A phenylalanine set on a helix among lysines and an arginine was the most distinctive feature of the site studied here, on excinuclease ABC subunit C from Algoriphagus. A helical minibinder of 93 residues was modelled against this surface.

Target sequence: MPCYFYILYSTKLDKFYVGHTCEDLGERVRKHLTNHQGFTSKAKDWELVYFEEYNDKKEAFSRERQVKSWKSKKRIKELIESKS

Starting binder sequence: GDDDDDEDDEDEIIDIVDDIYDIAEYLADVGQSMSPAEIAAIIRQIKSELMQLVRFMRSGENAEFARERFRELMGTLRENNPDLYRFFIRLFQ

The two are predicted to dock like this:
């Protein structure tokens, strides 16, 4: 069962959210849009803008931790743009 | 306060709390299959994040915001990850 590293973006907040999941990616994004707690509850316009598929939860989690360690919106934008 | 500093601090506090939730969820999901060395490494990482949050709580214009986020975090951990909650409580006693 595939796992994912993913990035959401909110135009309203001009912010990124970085996460991982081994659930269906569409379902995971839907949960963020209906969430009443946590960071993503601050907006209702979160969109999936980037993802990577992994076979292992540890790999997806490790990637998430790496990207979060950048603490850099600019580096996240560069990653997203490199795929296009 | 300074507009740039206040906004950056709130964002950093939120990011720290999200990191802690993310690590706690990972531990709850796969912790039983992890080696003691792997668990220790993750615990050091989550402790470092918690210490950063505590620094915000002790001073600055965002201290009350940070304390509110900390209370929410600890309440959630108490329910969903009680071993981690007890570990965190011992760090402050």
């Amino acid at each position: 069962m595939p796992c994912y590293f993913y990035i959401l973006y909110s135009t309203k907040l001009d912010k990124f959210y970085v996460g991982h999941t081994c659930e269906d990616l569409g379902e995971r994004v839907r949960k963020h849009l209906t969430n009443h707690q946590g960071f993503t509850s601050k907006a209702k316009d979160w969109e999936l803008v980037y993802f990577e598929e992994y076979n292992d939860k540890k790999e997806a989690f490790s990637r998430e931790r790496q990207v979060k360690s950048w603490k850099s919106k600019k580096r996240i934008k560069e990653l997203i743009e490199s795929k296009s | 306060g300074d507009d740039d500093d206040d906004e950056d601090d709130e964002d950093e506090i939120i990011d720290i709390v999200d990191d802690i939730y993310d690590i706690a969820e990972y531990l709850a999901d796969v912790g039983q299959s992890m080696s003691p060395a792997e668990i220790a490494a993750i615990i050091r990482q989550i402790k470092s994040e918690l210490m950063q949050l505590v620094r915000f709580m002790r001073s600055g214009e965002n201290a009350e915001f940070a304390r509110e986020r900390f209370r929410e975090l600890m309440g959630t951990l108490r329910e969903n990850n009680p071993d981690l909650y007890r570990f965190f409580i011992r760090l402050f006693q």

The binder's first helix ran from the target's Lys15 and Phe39 to that phenylalanine, Phe61, and its basic neighbours Lys57, Lys58, Arg65 and Lys68. Each binder mutant was compared with the working design, the best obtained up to that point. However plausible, all structures and binding effects described here were predicted rather than measured.

## Positions 14 and 25

Substituting isoleucine 14 to alanine and glutamate 25 to proline was predicted to diminish binding. Ile14 had rested on target Phe39, and Glu25 had paired with target Arg28, but the mutant could not be placed reliably. Alanine offers less nonpolar surface and proline disrupts helices, so either may have been responsible.

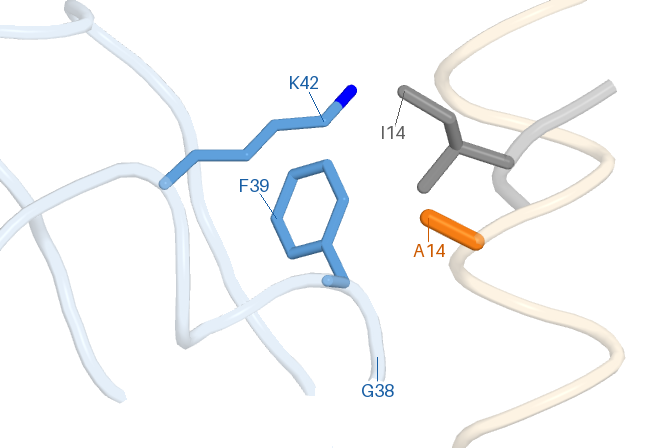
Isoleucine 14 (gray) to alanine (orange), with target Gly38, Phe39 and Lys42 in blue. Throughout, dashed lines are the polar contacts of just the one model drawn; the discussion ignores those that don't recur across predictions.

## Position 45

With glutamine 45 changed to tryptophan, predicted binding was essentially unchanged. This second-helix position went from grazing target Arg65 to lying against it. Salt bridges from binder Glu25 and Glu49 to target Arg28 and Arg65 disappeared, perhaps offsetting the gain, and the substitution was not kept.

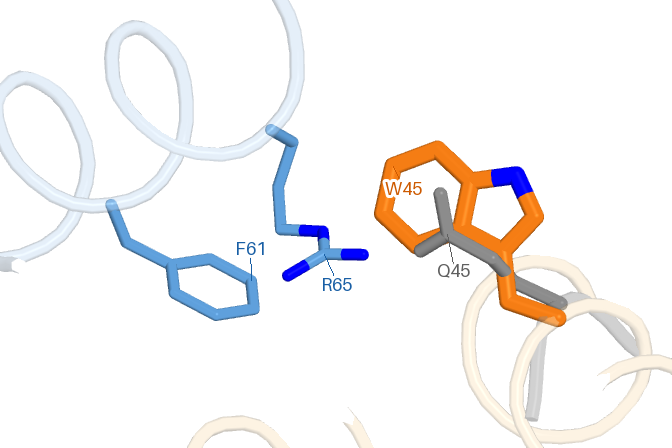
Glutamine 45 to tryptophan, beside target Phe61 and Arg65.

## Positions 19, 26 and 38

A mutant combining aspartate 19 to glutamate, tyrosine 26 to methionine and glutamate 38 to tryptophan ranked lower. Asp19 had bridged target Arg65 and Lys68, Tyr26 had covered target Lys57, Lys58 and Phe61, and Glu38 had paired with target Lys58. No dependable complex emerged, and the cause could not be assigned to one substitution.

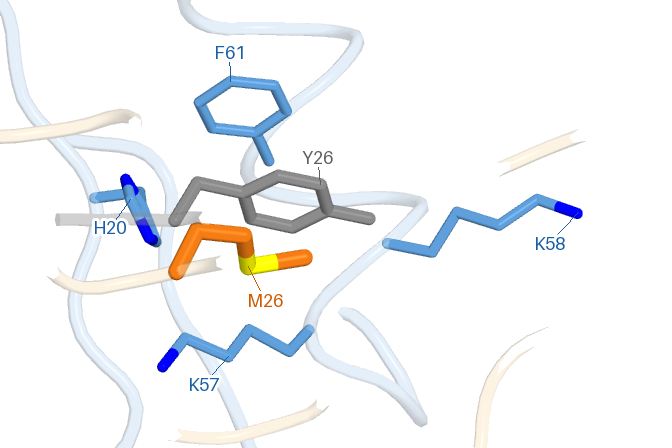
Tyrosine 26 to methionine, with target His20, Lys57, Lys58 and Phe61.

## Positions 26 and 29

Tyrosine 26 to phenylalanine, together with aspartate 29 to glycine, was predicted to be tolerated without benefit. Phe26 retained the tyrosine's partners and added target His20, while Gly29 gave up packing and a salt bridge with target Lys57. Neither the hydroxyl nor that bridge appeared essential, although the effects might have cancelled. The starting sequence remained the working design.

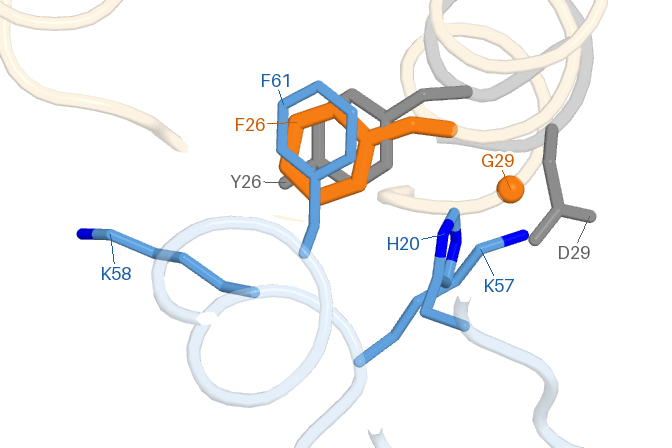
Tyrosine 26 to phenylalanine and aspartate 29 to glycine, near target His20, Lys57, Lys58 and Phe61.

## Positions 22 and 23

When aspartate 22 was changed to phenylalanine and isoleucine 23 to tyrosine, predicted affinity fell. Asp22 had sat near the like-charged target Glu64, and Ile23 against target Phe61 and Arg65. Two adjacent rings may have crowded the interface, but the mutant's placement was too uncertain to show this.

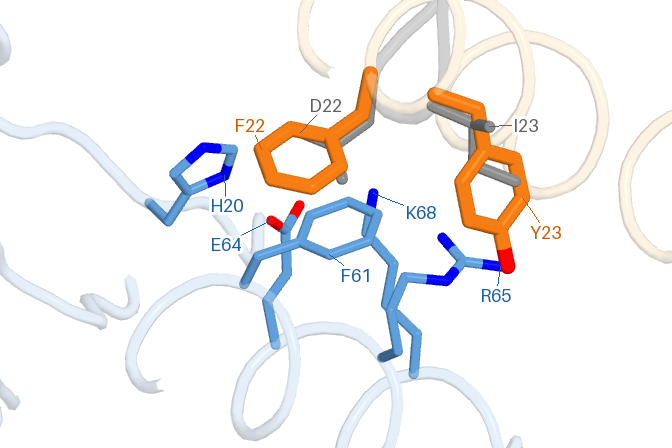
Aspartate 22 to phenylalanine and isoleucine 23 to tyrosine, overlaid on the earlier pose, with target Phe61, Glu64 and Arg65.

## Position 38

Shortening glutamate 38 to aspartate left predicted binding about the same. The salt bridge to target Lys58 persisted, suggesting that either acid could reach it. The working design kept glutamate.

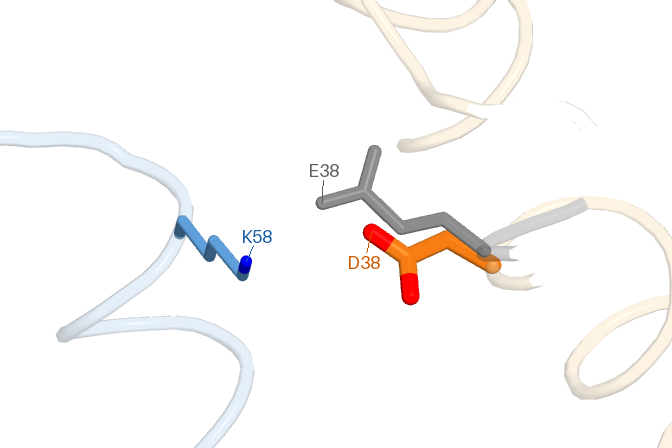
Glutamate 38 to aspartate, opposite target Lys58.

## Positions 22 and 23 revisited

Aspartate 22 to threonine, paired with isoleucine 23 to tyrosine, was predicted to boost binding, and this mutant became the working design. Thr22 touched target Phe61 and hydrogen-bonded to target Glu64, replacing a likely repulsion. Tyr23 maintained contact with target Phe61 and Arg65, although binder Glu25 and Glu49 lost their salt bridges. Since the earlier mutant at these positions also carried Tyr23, threonine was preferred over phenylalanine at 22, probably for its small size and hydroxyl. The tyrosine's own contribution was not isolated.

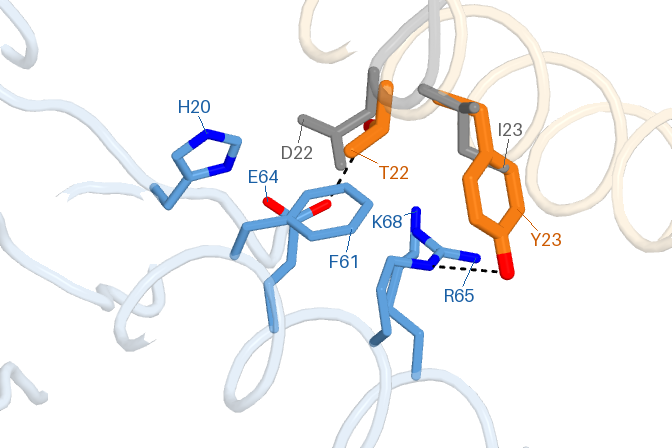
Aspartate 22 to threonine and isoleucine 23 to tyrosine, with target Phe61, Glu64 and Arg65.

## Positions 19, 23 and 69

Aspartate 19 to tryptophan, tyrosine 23 to glutamine and arginine 69 to histidine together reduced predicted binding. Trp19 lay against target Arg65, Lys68 and Ser69 but lacked the aspartate's salt bridges. Gln23 traded packing on target Phe61 and Arg65 for a hydrogen bond to the latter, and His69 only brushed target Lys42. The binder shifted, separating its Thr22 from target Phe61 and its Glu38 from target Lys58. The new contacts apparently did not compensate for the lost charge pairing and packing.

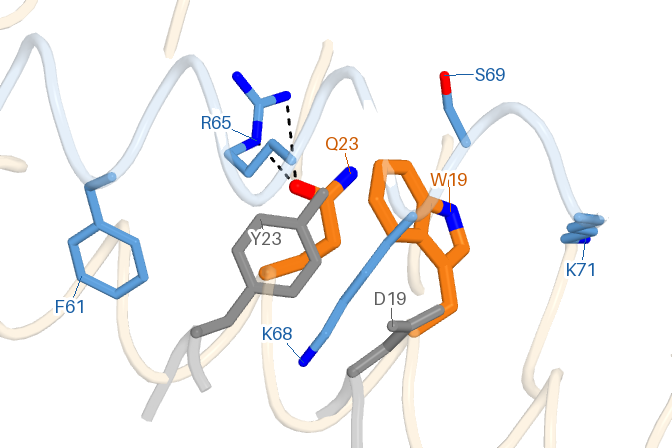
Aspartate 19 to tryptophan and tyrosine 23 to glutamine, near target Phe61, Arg65, Lys68 and Ser69.

## Positions 23, 38 and 49

The combination of tyrosine 23 to lysine, glutamate 38 to tyrosine and glutamate 49 to valine was predicted to be severely damaging, and yielded no credible complex. It removed a ring from target Phe61 and Arg65 and an acid from target Lys58, whereas Glu49 had no stable partner to lose. All three substitutions made the binder less negative, which plausibly suited this basic surface poorly.

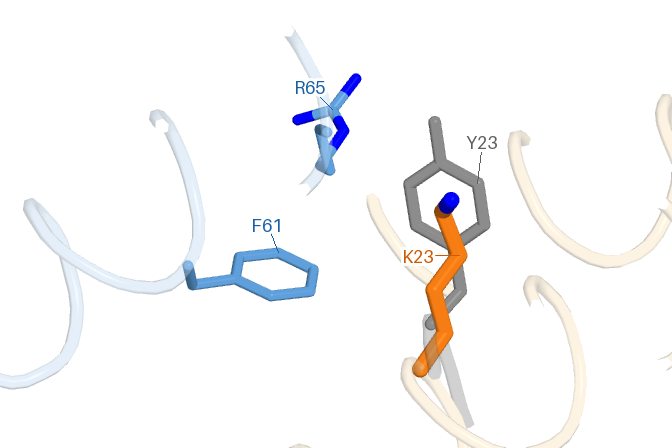
Tyrosine 23 to lysine, beside target Phe61 and Arg65.

## Position 14

On changing isoleucine 14 to phenylalanine, predicted affinity rose. Where isoleucine had met only Phe39 of the target, the ring also reached Gly38 and Lys42, and this wider coverage probably explained the gain. Elsewhere, binder Glu25 formed salt bridges with target Arg28 and Lys57, while binder Asp18 lost its bridge to target Lys68. Phe14 was carried forward.

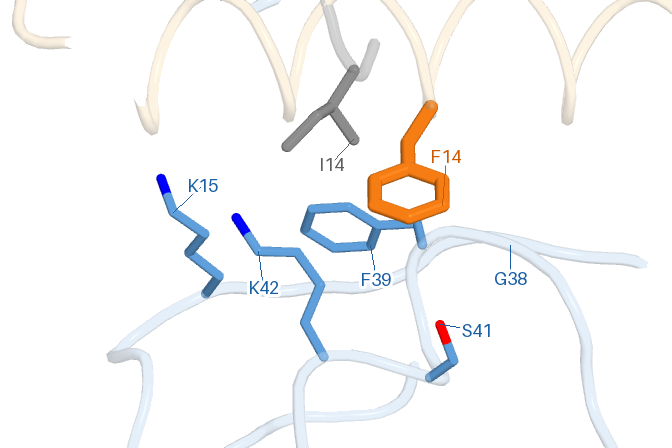
Isoleucine 14 to phenylalanine, with target Gly38, Phe39 and Lys42.

## Positions 11 and 26

The mutant with aspartate 11 changed to proline and tyrosine 26 to arginine ranked far lower, and its position on the target was unresolved. Asp11 had paired with target Lys15 and Lys42, and Tyr26 had lain across target Lys57, Lys58 and Phe61. Lost salt bridges, a distorted helix or a positive charge facing lysines could each have contributed.

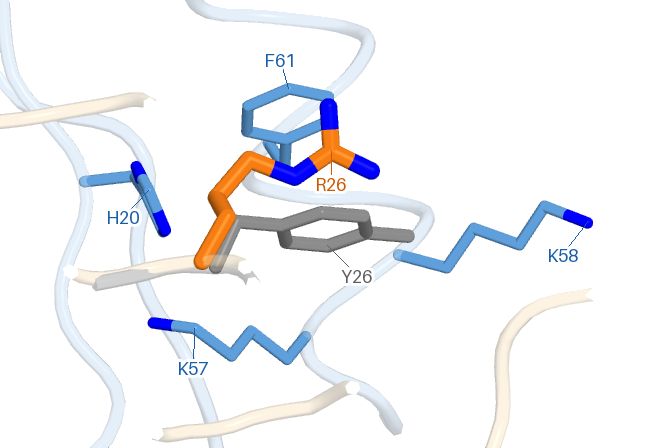
Tyrosine 26 to arginine, overlaid on the earlier pose, with target His20, Lys57, Lys58 and Phe61.

## Positions 14 and 59

After substitution of phenylalanine 14 to leucine and serine 59 to asparagine, predicted binding was effectively unchanged, and neither was adopted. Leu14 still covered target Gly38, Phe39 and Lys42, while loop residue 59 had no lasting target contact in either form. Aromaticity thus seemed unnecessary at 14. Leucine, which like phenylalanine branches farther from the backbone than isoleucine, may have supplied a similar shape.

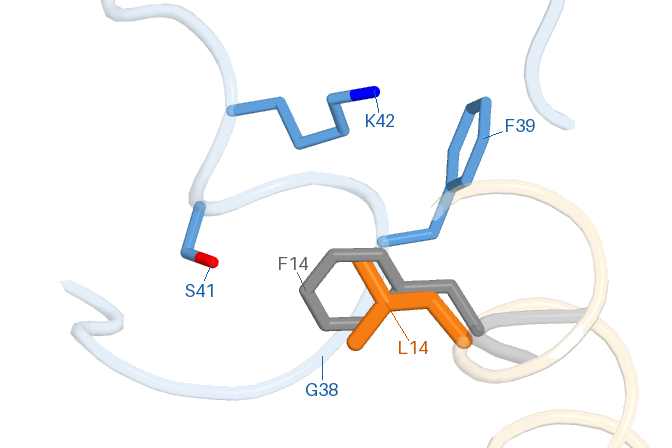
Phenylalanine 14 to leucine, with target Gly38, Phe39 and Lys42.

## Positions 15 and 30

Aspartate 15 to leucine and valine 30 to methionine jointly improved predicted binding, and both entered the working design. Asp15 had scarcely reached target Lys68, whereas Leu15 settled on target Phe39, extending the nonpolar patch beside binder Phe14. Met30, like valine, leaned on target Lys57. Binder Asp18 also gained a hydrogen bond and packing with target Tyr17 and recovered its bridge to target Lys68, while binder Glu25 parted from target Arg28. The benefit could not be divided between the substitutions.

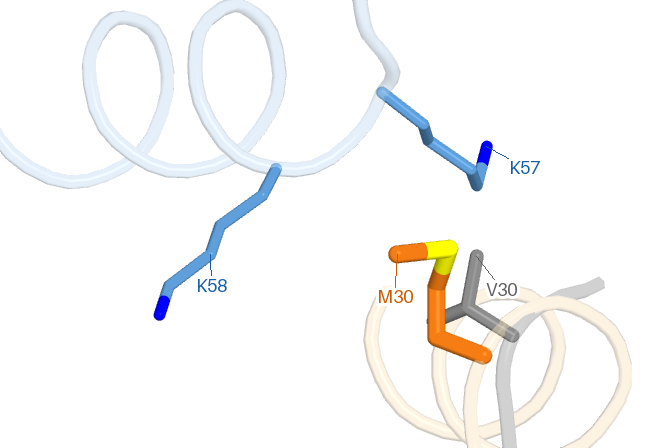
Valine 30 to methionine, near target Lys57 and Lys58.

## Positions 36 and 72

Proline 36 to arginine with glutamate 72 to arginine was predicted to be roughly neutral. Residue 36 still had no regular partner, while Arg72 turned a marginal contact with target Gln37 into a hydrogen bond. Other gains, including a bridge from binder Glu10 to target Lys42, may have been balanced by binder Asp18 releasing target Tyr17 and Lys68. The mutant was set aside.

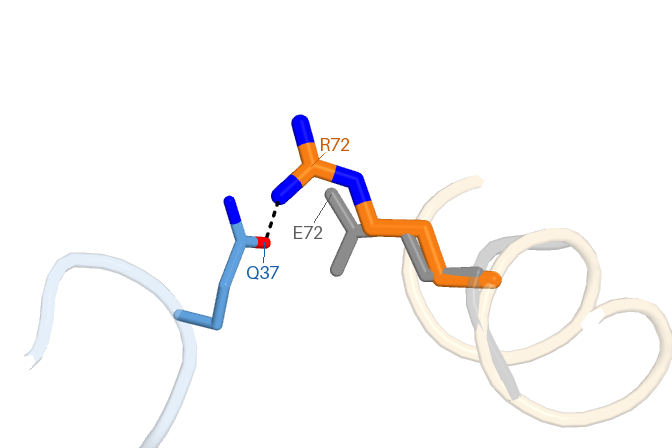
Glutamate 72 to arginine, beside target Gln37.

## Position 47

Changing lysine 47 to glutamate gave a mutant that ranked about level with the working design and was not retained. Neither side chain consistently engaged the target, which probably explained why the charge reversal mattered so little.

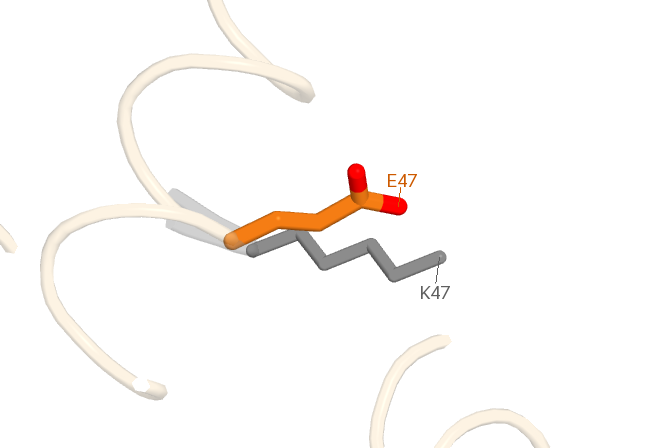
Lysine 47 to glutamate, with no target residue near enough to be drawn.

## Positions 6, 62 and 69

Aspartate 6 to arginine, asparagine 62 to valine and arginine 69 to glutamine were together predicted to be advantageous, and were kept. None of these positions held a stable target contact before or after, so the contacts did not explain the result.

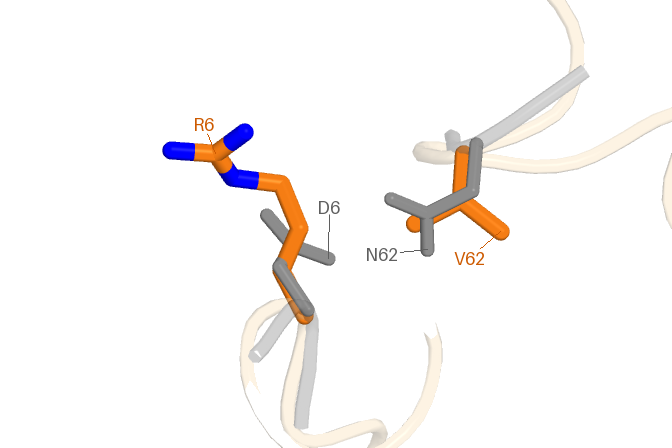
Aspartate 6 to arginine and asparagine 62 to valine, with no target residue close enough to appear.

## The resulting design

That mutant was the best overall, ranking far higher than the starting binder, with a confidently predicted interface. It differed from the start by Arg6, Phe14, Leu15, Thr22, Tyr23, Met30, Val62 and Gln69.

Final binder sequence: GDDDDREDDEDEIFLIVDDIYTYAEYLADMGQSMSPAEIAAIIRQIKSELMQLVRFMRSGEVAEFAREQFRELMGTLRENNPDLYRFFIRLFQ

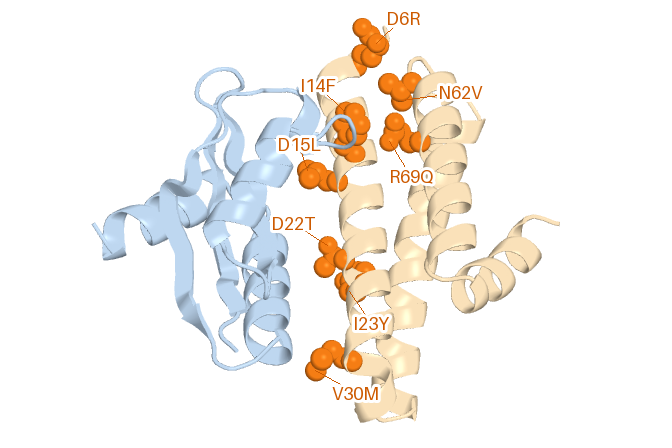
The final complex, with the target in pale blue, the binder in pale orange and side chains that differ from the start as orange spheres.

The predictions favored a first helix that covered both of the site's phenylalanines. Around target Phe39, this meant phenylalanine or leucine at binder position 14, accompanied in the best design by leucine at 15. Around target Phe61, it meant a small, uncharged threonine at 22, tyrosine at 23 and an aromatic ring at 26, supported by binder Ile42, with Met30 against target Lys57.

The favored designs surrounded this packing with acids. Binder Asp11 faced target Lys15 and Lys42, Asp18 and Asp19 met target Lys68, Asp19 also reached target Arg65, and either acid at 38 served target Lys58. Binder Glu25 and Asp29 paired with target Lys57, though the Asp29 bridge appeared dispensable.

The predictions disfavored mutants that put proline in the first helix, phenylalanine at 22, a positive charge at 23 or 26, or an aromatic residue in place of the acid at 19 or 38. Most of these substitutions were examined only in combination, so the case for avoiding each remained an inference.